# Swaps in a minibinder against a grapevine putative F-box protein

Target, a putative Vitis vinifera F-box protein or possibly one domain of it: MDHGEGEDCNAFPYDESFYDLSESINGLICLNGPKPRFCNLSTRESVTLPPSRLSFPESCFSLGFDSCSNTYKILKASITYQPGSCVCEILTLGSKTWREVTVDSYYFPVLKYLQIICVLGSLYWDHELLDAIVAFGLVEERFRLVPPPAGVPTAQYSSLAQLDGRLVMVNYRGLISGDTIPIWVLEDDQNGIWSMKQRLCFPLFRMGFGV

Starting binder, 94 residues: SKEETLKRLKKLLKPSLKVFKESEEYKKLDKKAKEEFEKYKKKLKEIKESGEVDEEELVELIVEVFKFFDEYAKGIKDIHRLAKEIFRLMLKLA

Predicted starting complex, target first:
């Protein structure tokens, strides 16, 4: 098999054979697949990741960055053959070997199309079944649950994003309607403390989208 | 970059349409609603065949598709998961 370098670096992580929604960080991205790759989108250079220690048919990969340690890590999550069972491995970029990470509960209700956001040294995603946000700390390499803002269901019309280096939750139904969009900013991840910031006016319809 | 975001949005819209086409909700549509949905598929194909991504045209199509999905696809979890990323990316364009 070829090196996987060059023009294929323009492929995004959700080509028809992939199902995770990995985001690029500083122009770098992890491309999921049978031979997952780490790619620089600016130079189009890529390297094949070392083989993980565990092999299961349903897996996703997520790139994370911790600015305090200036370290990139890749979290691999896999659904085992036993339903509701998940195993995780982590790779520090530049290392030759994956490390297994303890997963004590259902932290990955699904892998297909799971939105994962990296903010301030943690990975975050919506836990649809627990009405909670899952966080994974890149330094401590541990999972935790973060309660969502009161009265904001995480399973419907909510999207996670990064704003000014902080995790936010927005209701994207307002983007469809062209209304003002409430934004909740995570102030204290450990205690699940959110504040609602100024609602933003998104004039998508004013910009020719429906006006 | 804006160009990269538009490419990613175009790639996400295709699986969104495919998930709906393969759903029970699609099978239950009346003739008029099926014709409306097929119009969105045709419009995406035309955008992809042009080779260039017109921001206004793509964003308008996404909004129309997800207005349609808000009416006909509320119970389809994969569409909601894809929508989360699509609308996060649309926020980056603004």

At the starting site, binder helix 5 lay across target strands and loops bearing Glu23, Tyr113, Asp126, Glu128 and Ser159. Helix 4 met target Tyr157, Arg173 and Ile176, while helix 1 reached target Tyr14 and Ser22. All structures and binding effects here were model predictions, and experiments might show otherwise. Each step made several swaps in the current lead, initially the starting binder.

## The ends of the binder

Step 1 combined p.Lys11His and p.Ala94Gln. Binder Lys11 had rested on target Tyr14, and Ala94 on target Phe202. With both swaps, engagement with the target was predicted to be enhanced, and the variant became the current lead. His11 only grazed Tyr14, Gln94 stayed on Phe202, and binder Glu4 came to rest on target Leu41. These small changes did not clearly explain the gain.

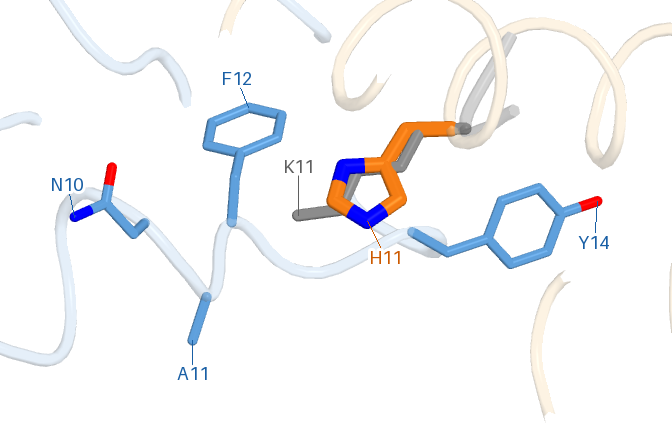
Binder p.Lys11His near target Phe12 and Tyr14, with the old side chain gray, the new one orange and target residues blue. Dashes in these pictures mark polar contacts in a single prediction; the text counts only contacts that most of the models share.

## Helix 4 and its neighbours

Step 2 paired p.Phe66Val with p.Asp78Asn. Binder Phe66 had brushed target Ile176, and Asp78 had lain against target Tyr113. Per the model, the pair probably lowered affinity sharply, and it was dropped. The variant could not be placed reliably on the target. Lost hydrophobic bulk in helix 4 or lost charge on helix 5 might have been responsible.

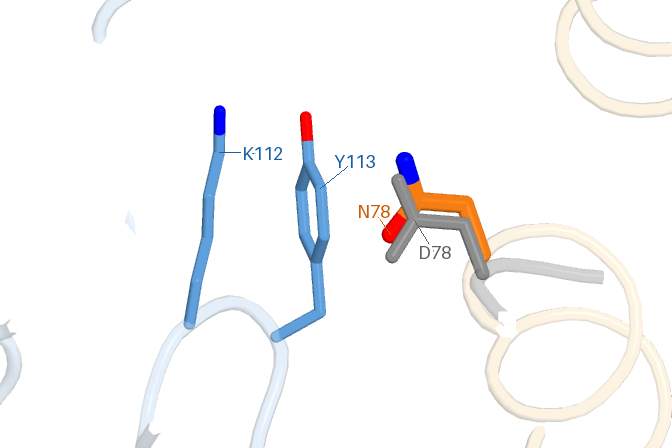
Binder p.Asp78Asn beside target Lys112 and Tyr113.

Step 3 introduced p.Lys14Leu and p.Lys67Tyr. Binder Lys14 had no lasting target partner, while Lys67 leaned on target Ile176. Relative to the current lead, the predicted association was much weaker, and neither swap was kept. Leu14 remained unengaged. Tyr67 hydrogen-bonded to the Ile176 backbone and reached target Phe209, but the binder shifted and its Leu91 left target Phe202. Accommodating the ring may have cost more than its contacts returned.

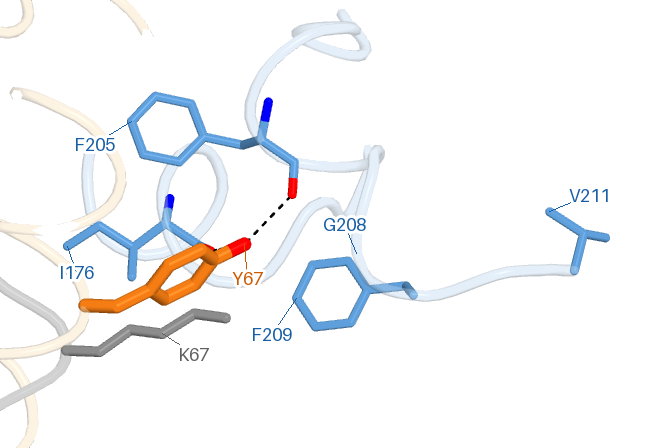
Binder p.Lys67Tyr near target Ile176, Phe205 and Phe209.

Step 4 made p.Lys18Val, p.Val19Tyr, p.Asp70Tyr and p.Leu82Trp. Binder Lys18 had been free of the target, Val19 had grazed target Tyr113, and Leu82 had packed against it. Asp70 had hydrogen-bonded to target Tyr157 and formed a salt bridge with target Arg173. The set was annotated as strongly affinity-reducing in the predictions and discarded. No dependable binding arrangement emerged. Tyrosine could not replace the ion pair, and two added rings might have crowded Tyr113.

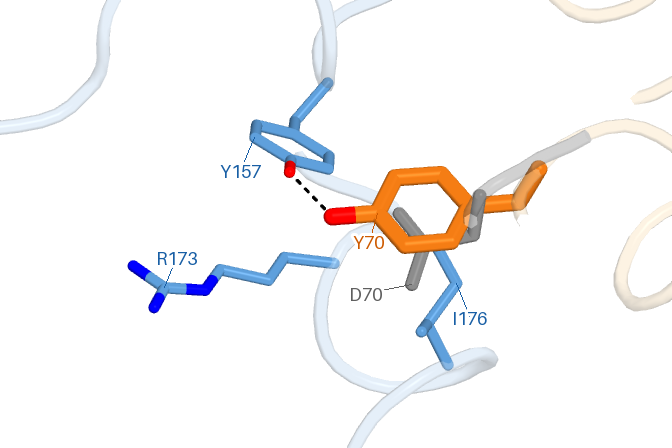
Binder p.Asp70Tyr beside target Tyr157, Arg173 and Ile176.

## Helices 1 and 5

Step 5 comprised p.Glu4Arg, p.Arg8Asn, p.Lys74Gly and p.Gln94His. Binder Glu4 had touched target Leu41 and hydrogen-bonded to target Ser24, while Arg8 bonded to the target Ser22 backbone. Lys74 had sat near the like-charged target Arg173, and Gln94 on target Phe202. The variant was predicted to be less able to bind and was set aside. Gly74 gained a backbone hydrogen bond to target Gln156 and His94 retained Phe202, but Arg4 only skimmed target Ile29, Leu31 and Leu41, and Asn8 disengaged. Loosening helix 1 plausibly outweighed relief of the charge repulsion.

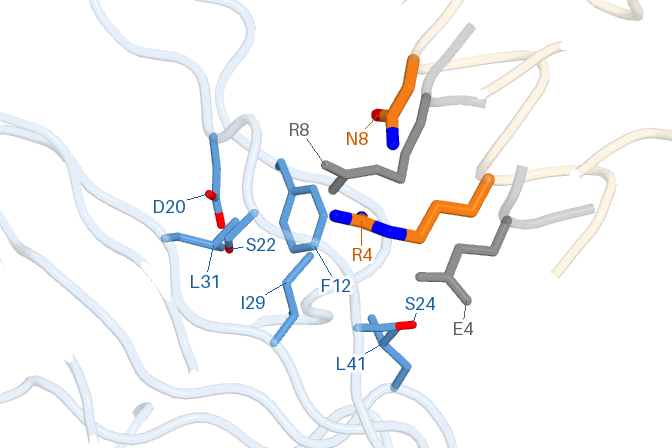
Binder p.Arg8Asn and p.Glu4Arg near target Ser22, Ser24, Ile29 and Leu41.

Step 6 brought together p.Lys14Tyr, p.His80Met, p.Arg88Ile and p.Leu91Trp. Binder Lys14 had no steady partner, His80 had touched target Tyr157 and hydrogen-bonded to target Tyr172, and Leu91 had met target Phe202. Arg88 had paired with target Glu23 while lying over target Ile117 and Ala161. Applied to the current lead, the swaps heavily disfavored modelled binding and were rejected. The binder's position became uncertain, possibly because helix 5 surrendered two polar anchors while taking on a bulky tryptophan.

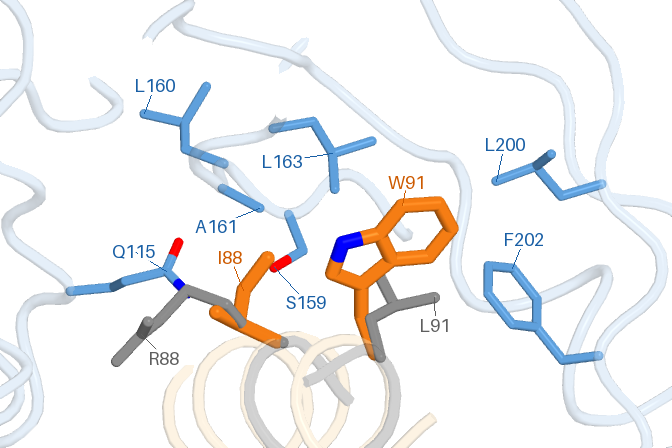
Binder p.Leu91Trp and p.Arg88Ile, laid onto the earlier design's pose, near target Gln115, Ala161 and Phe202.

Step 7 tested p.Lys7His, p.Pro15Val and p.Lys67Met. Binder Lys7 had been unengaged, Pro15 had brushed target Tyr113, and Lys67 had rested on target Ile176. With these swaps, engagement was expected to be roughly preserved, and the current lead stayed unchanged. His7 packed against target Phe12 and Val15 against Tyr113, but Met67 scarcely reached Ile176, and binder Phe87 lost that contact. The gains and losses may have cancelled.

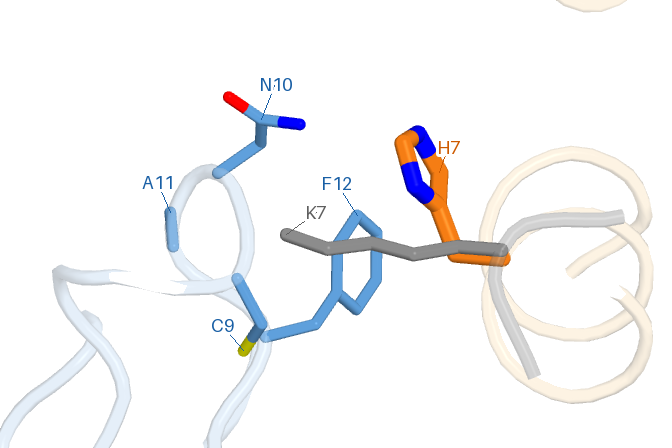
Binder p.Lys7His near target Asn10, Ala11 and Phe12.

Step 8 combined p.Glu56Arg, p.Lys84Tyr, p.Phe87Met and p.Gln94Gly. Binder Glu56 had grazed target Met207, Gln94 had touched target Phe202, and Phe87 had nestled against target Tyr172, Leu175 and Ile176. Lys84 had formed a salt bridge with target Asp126 and backbone hydrogen bonds with target Gln115 and Ser159. The model indicated a probable steep fall in affinity, so the set was abandoned. No trustworthy complex was obtained. Replacing both a well-connected lysine and a well-packed ring plausibly undermined the middle of the interface.

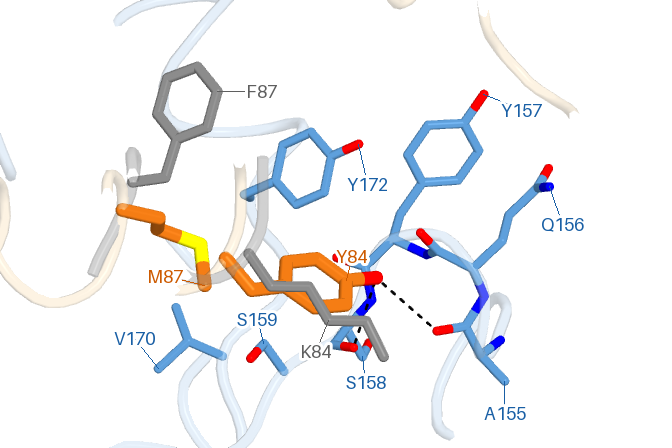
Binder p.Lys84Tyr and p.Phe87Met near target Ser158, Ser159, Val170 and Tyr172.

## The target's N-terminal region

Step 9 introduced p.Glu4Phe, p.Lys7Arg, p.Lys32Glu and p.Glu36Leu. Binder Glu4 had contacted target Ser24 and Leu41, whereas the other three had no steady partners. Relative to the current lead, the predicted association strengthened, and all four swaps were carried forward. Phe4 settled against target Leu21, Ile29 and Leu41, Arg7 brushed target Phe12, and Glu32 and Leu36 stayed off the interface. Binder Phe66 also gained target Tyr172 and Leu175, although His80 left Tyr157 and Tyr172. A ring probably suited the hydrophobic patch better than glutamate, but its contribution was not isolated.

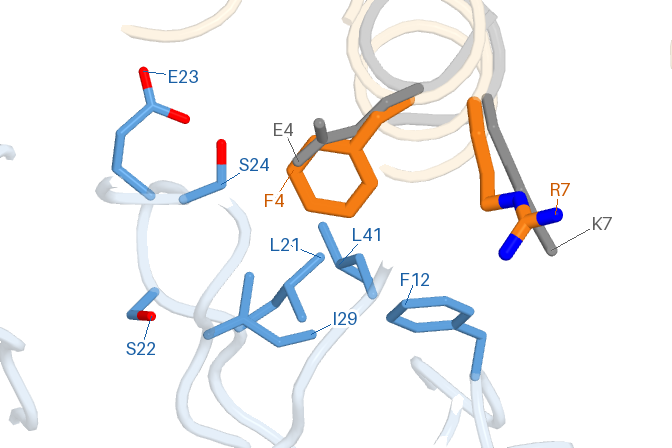
Binder p.Glu4Phe and p.Lys7Arg near target Phe12, Leu21, Ile29 and Leu41.

Step 10 made p.Ala83Asn, p.Glu85Arg and p.Lys92Glu. Binder Ala83 had lightly touched target Tyr172, Glu85 had hydrogen-bonded to target Gln115, and Lys92 had paired with target Glu23. The trio was annotated as affinity-enhancing in the predictions and joined the current lead. Arg85 formed a salt bridge with target Asp20, bonded to the target Leu21 backbone and lay against Gln115. Asn83 remained marginal, Glu92 faced Glu23 with like charge, and binder Phe4 left target Ile29. The arginine's network may have more than repaid these costs.

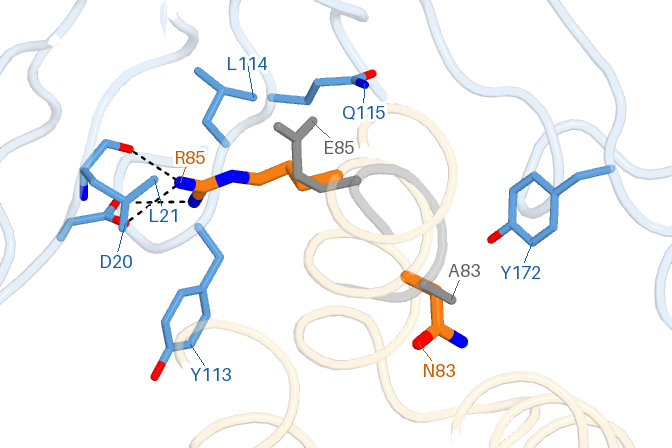
Binder p.Glu85Arg and p.Ala83Asn near target Asp20, Leu21, Gln115 and Tyr172.

Step 11 comprised p.Glu3Arg, p.Arg7Ser and p.Leu82Lys. Binder Glu3 and Arg7 had skimmed target Arg44 and Phe12, respectively, and Leu82 had packed against target Tyr113. The variant was predicted to be far less able to bind and was not retained. Arg3 made no lasting contact, Ser7 still grazed Phe12, and Lys82 added a hydrogen bond to Tyr113, while binder Arg8 lost its bond to target Ser24. Partly burying a charge at position 82, or repulsion from Arg44, might have contributed, but the contacts did not account for so large a drop.

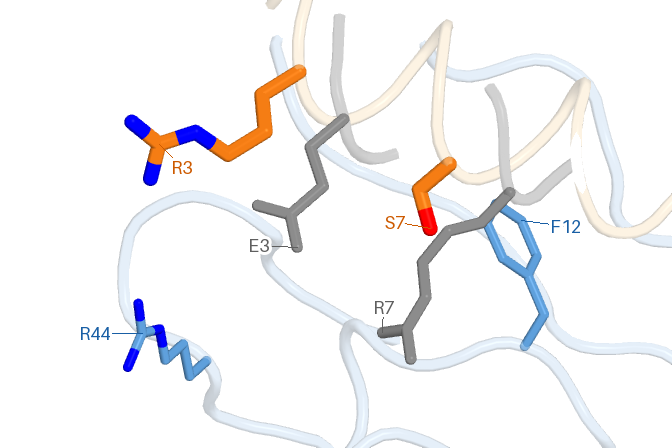
Binder p.Arg7Ser and p.Glu3Arg near target Phe12 and Arg44.

## Helices 4 and 5

Step 12 tested p.Lys67Ile, p.Asp78Trp, p.Arg88Lys and p.Met90Ile. Binder Lys67, Asp78 and Met90 had rested on target Ile176, Tyr113 and Phe205, respectively, and Arg88 had paired with target Glu23. Applied to the current lead, the set strongly disfavored computed binding and was dropped. Lys88 preserved the salt bridge and Trp78 stayed on Tyr113, but Ile67 traded Ile176 for target Phe209, and Ile90 lost touch with the target. The shorter, branched isoleucines may have fitted this hydrophobic surface poorly.

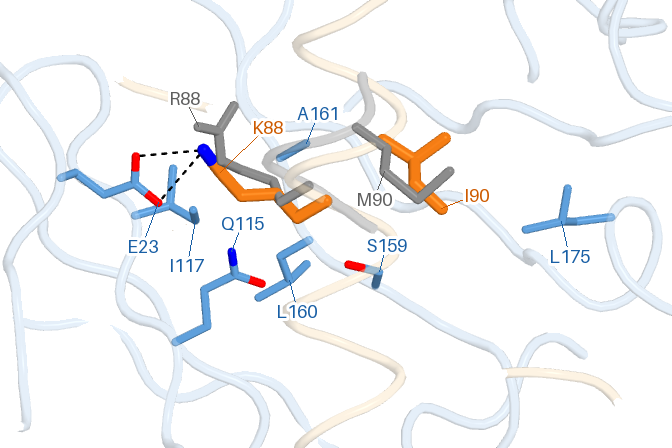
Binder p.Arg88Lys and p.Met90Ile near target Glu23, Ile117, Ala161 and Leu175.

Step 13 paired p.Asp70Gln with p.Glu92Phe. Binder Asp70 had engaged target Tyr157, Arg173 and Ile176, while Glu92 sat near the like-charged target Glu23. With these swaps, engagement was expected to be impaired, and the current lead stood. Gln70 merely rested on Tyr157, without the hydrogen bond or salt bridge, and Phe92 found no partner. Losing the carboxylate at position 70 probably cost more than removing the repulsion at 92 saved.

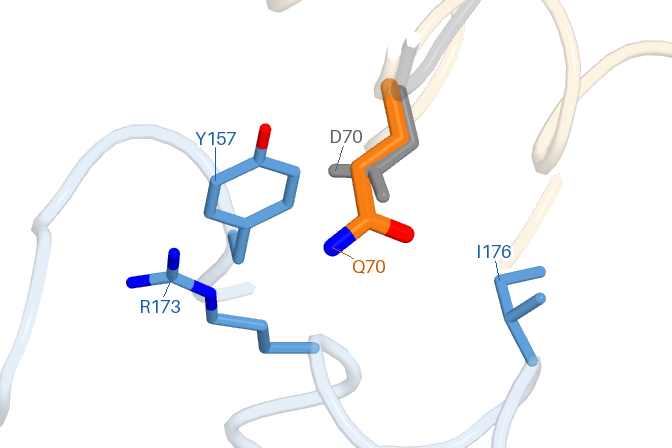
Binder p.Asp70Gln beside target Tyr157, Arg173 and Ile176.

Step 14 combined p.Val63Leu, p.Lys67Tyr and p.Lys84Leu. Binder Val63 had touched target Leu175, Lys67 had touched target Ile176, and Lys84 had bonded to target Gln115, Asp126 and Ser159. Per the model, affinity probably fell greatly, and the swaps were discarded. Leu63 moved to target Phe205, and Tyr67 again engaged Ile176 and target Phe209. Leu84 packed against Ser159 and target Tyr172 but made none of the lysine's polar bonds. Leaving Asp126 without its partner was a likely cost, although Tyr67 remained suspect after step 3.

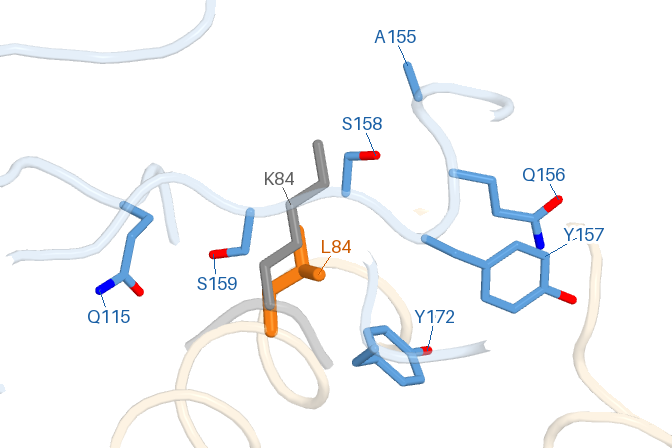
Binder p.Lys84Leu near target Gln115, Ser158, Ser159 and Tyr172.

Step 15 introduced p.Val19Pro, p.Lys67Arg, p.Asp70Asn and p.Arg81Met. Binder Val19 had brushed target Tyr113, Lys67 had met target Ile176, and Asp70 had paired with target Arg173. Arg81 had lain across target Val110 and Tyr113 and paired with target Glu128. Relative to the current lead, the predicted association weakened drastically, and the set was rejected. The model could not dock the variant with confidence. Two salt bridges had lost their binder charges, and proline may have distorted helix 1.

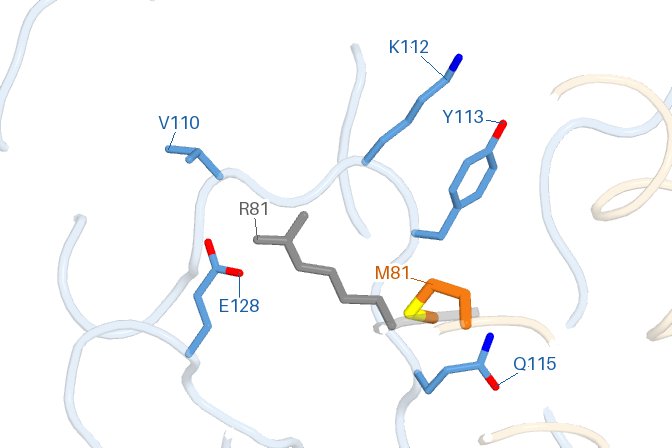
Binder p.Arg81Met near target Val110, Tyr113 and Glu128.

## The whole interface

The best design came from step 10 and carried the swaps of steps 1, 9 and 10. Its interface was confidently modelled, and it was predicted to bind far better than the starting binder.

Final binder: SKEFTLRRLKHLLKPSLKVFKESEEYKKLDKEAKELFEKYKKKLKEIKESGEVDEEELVELIVEVFKFFDEYAKGIKDIHRLNKRIFRLMLELQ

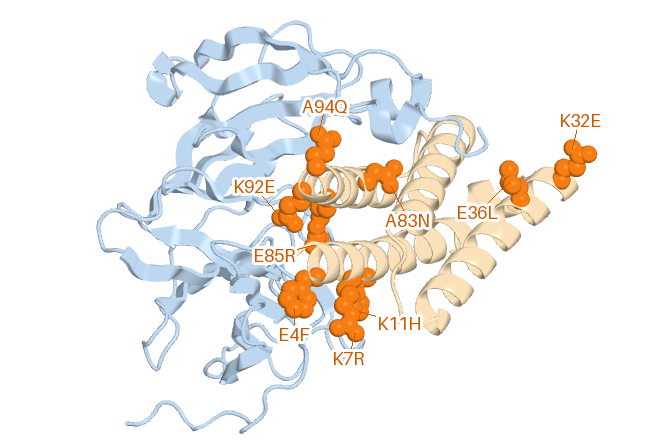
The final complex, with the target pale blue, the binder pale orange and side chains differing from the start as orange spheres.

The predictions favored long, positively charged side chains on binder helix 5, with Arg81, Lys84, Arg85 and Arg88 facing target Glu128, Asp126, Asp20 and Glu23, respectively. They also favored a carboxylate at binder position 70, opposite target Tyr157 and Arg173. Hydrophobic packing surrounded these pairs: binder Phe66 and Phe87 met target Tyr172 and Leu175, Leu82 met target Tyr113, and Met90 met target Phe205. On helix 1, the favored arrangement placed a ring at position 4 against target Leu41 and kept Arg8 within reach of target Ser24.

Since swaps always came in groups, the cautions were inferences. The predictions argued against removing the charge at binder positions 70, 78, 81 or 84, replacing Phe66 or Phe87 with smaller side chains, placing tyrosine at 67, or putting lysine or tryptophan at 82. Extra local contacts did not rescue variants that shifted the binder or gave up its established ion pairs.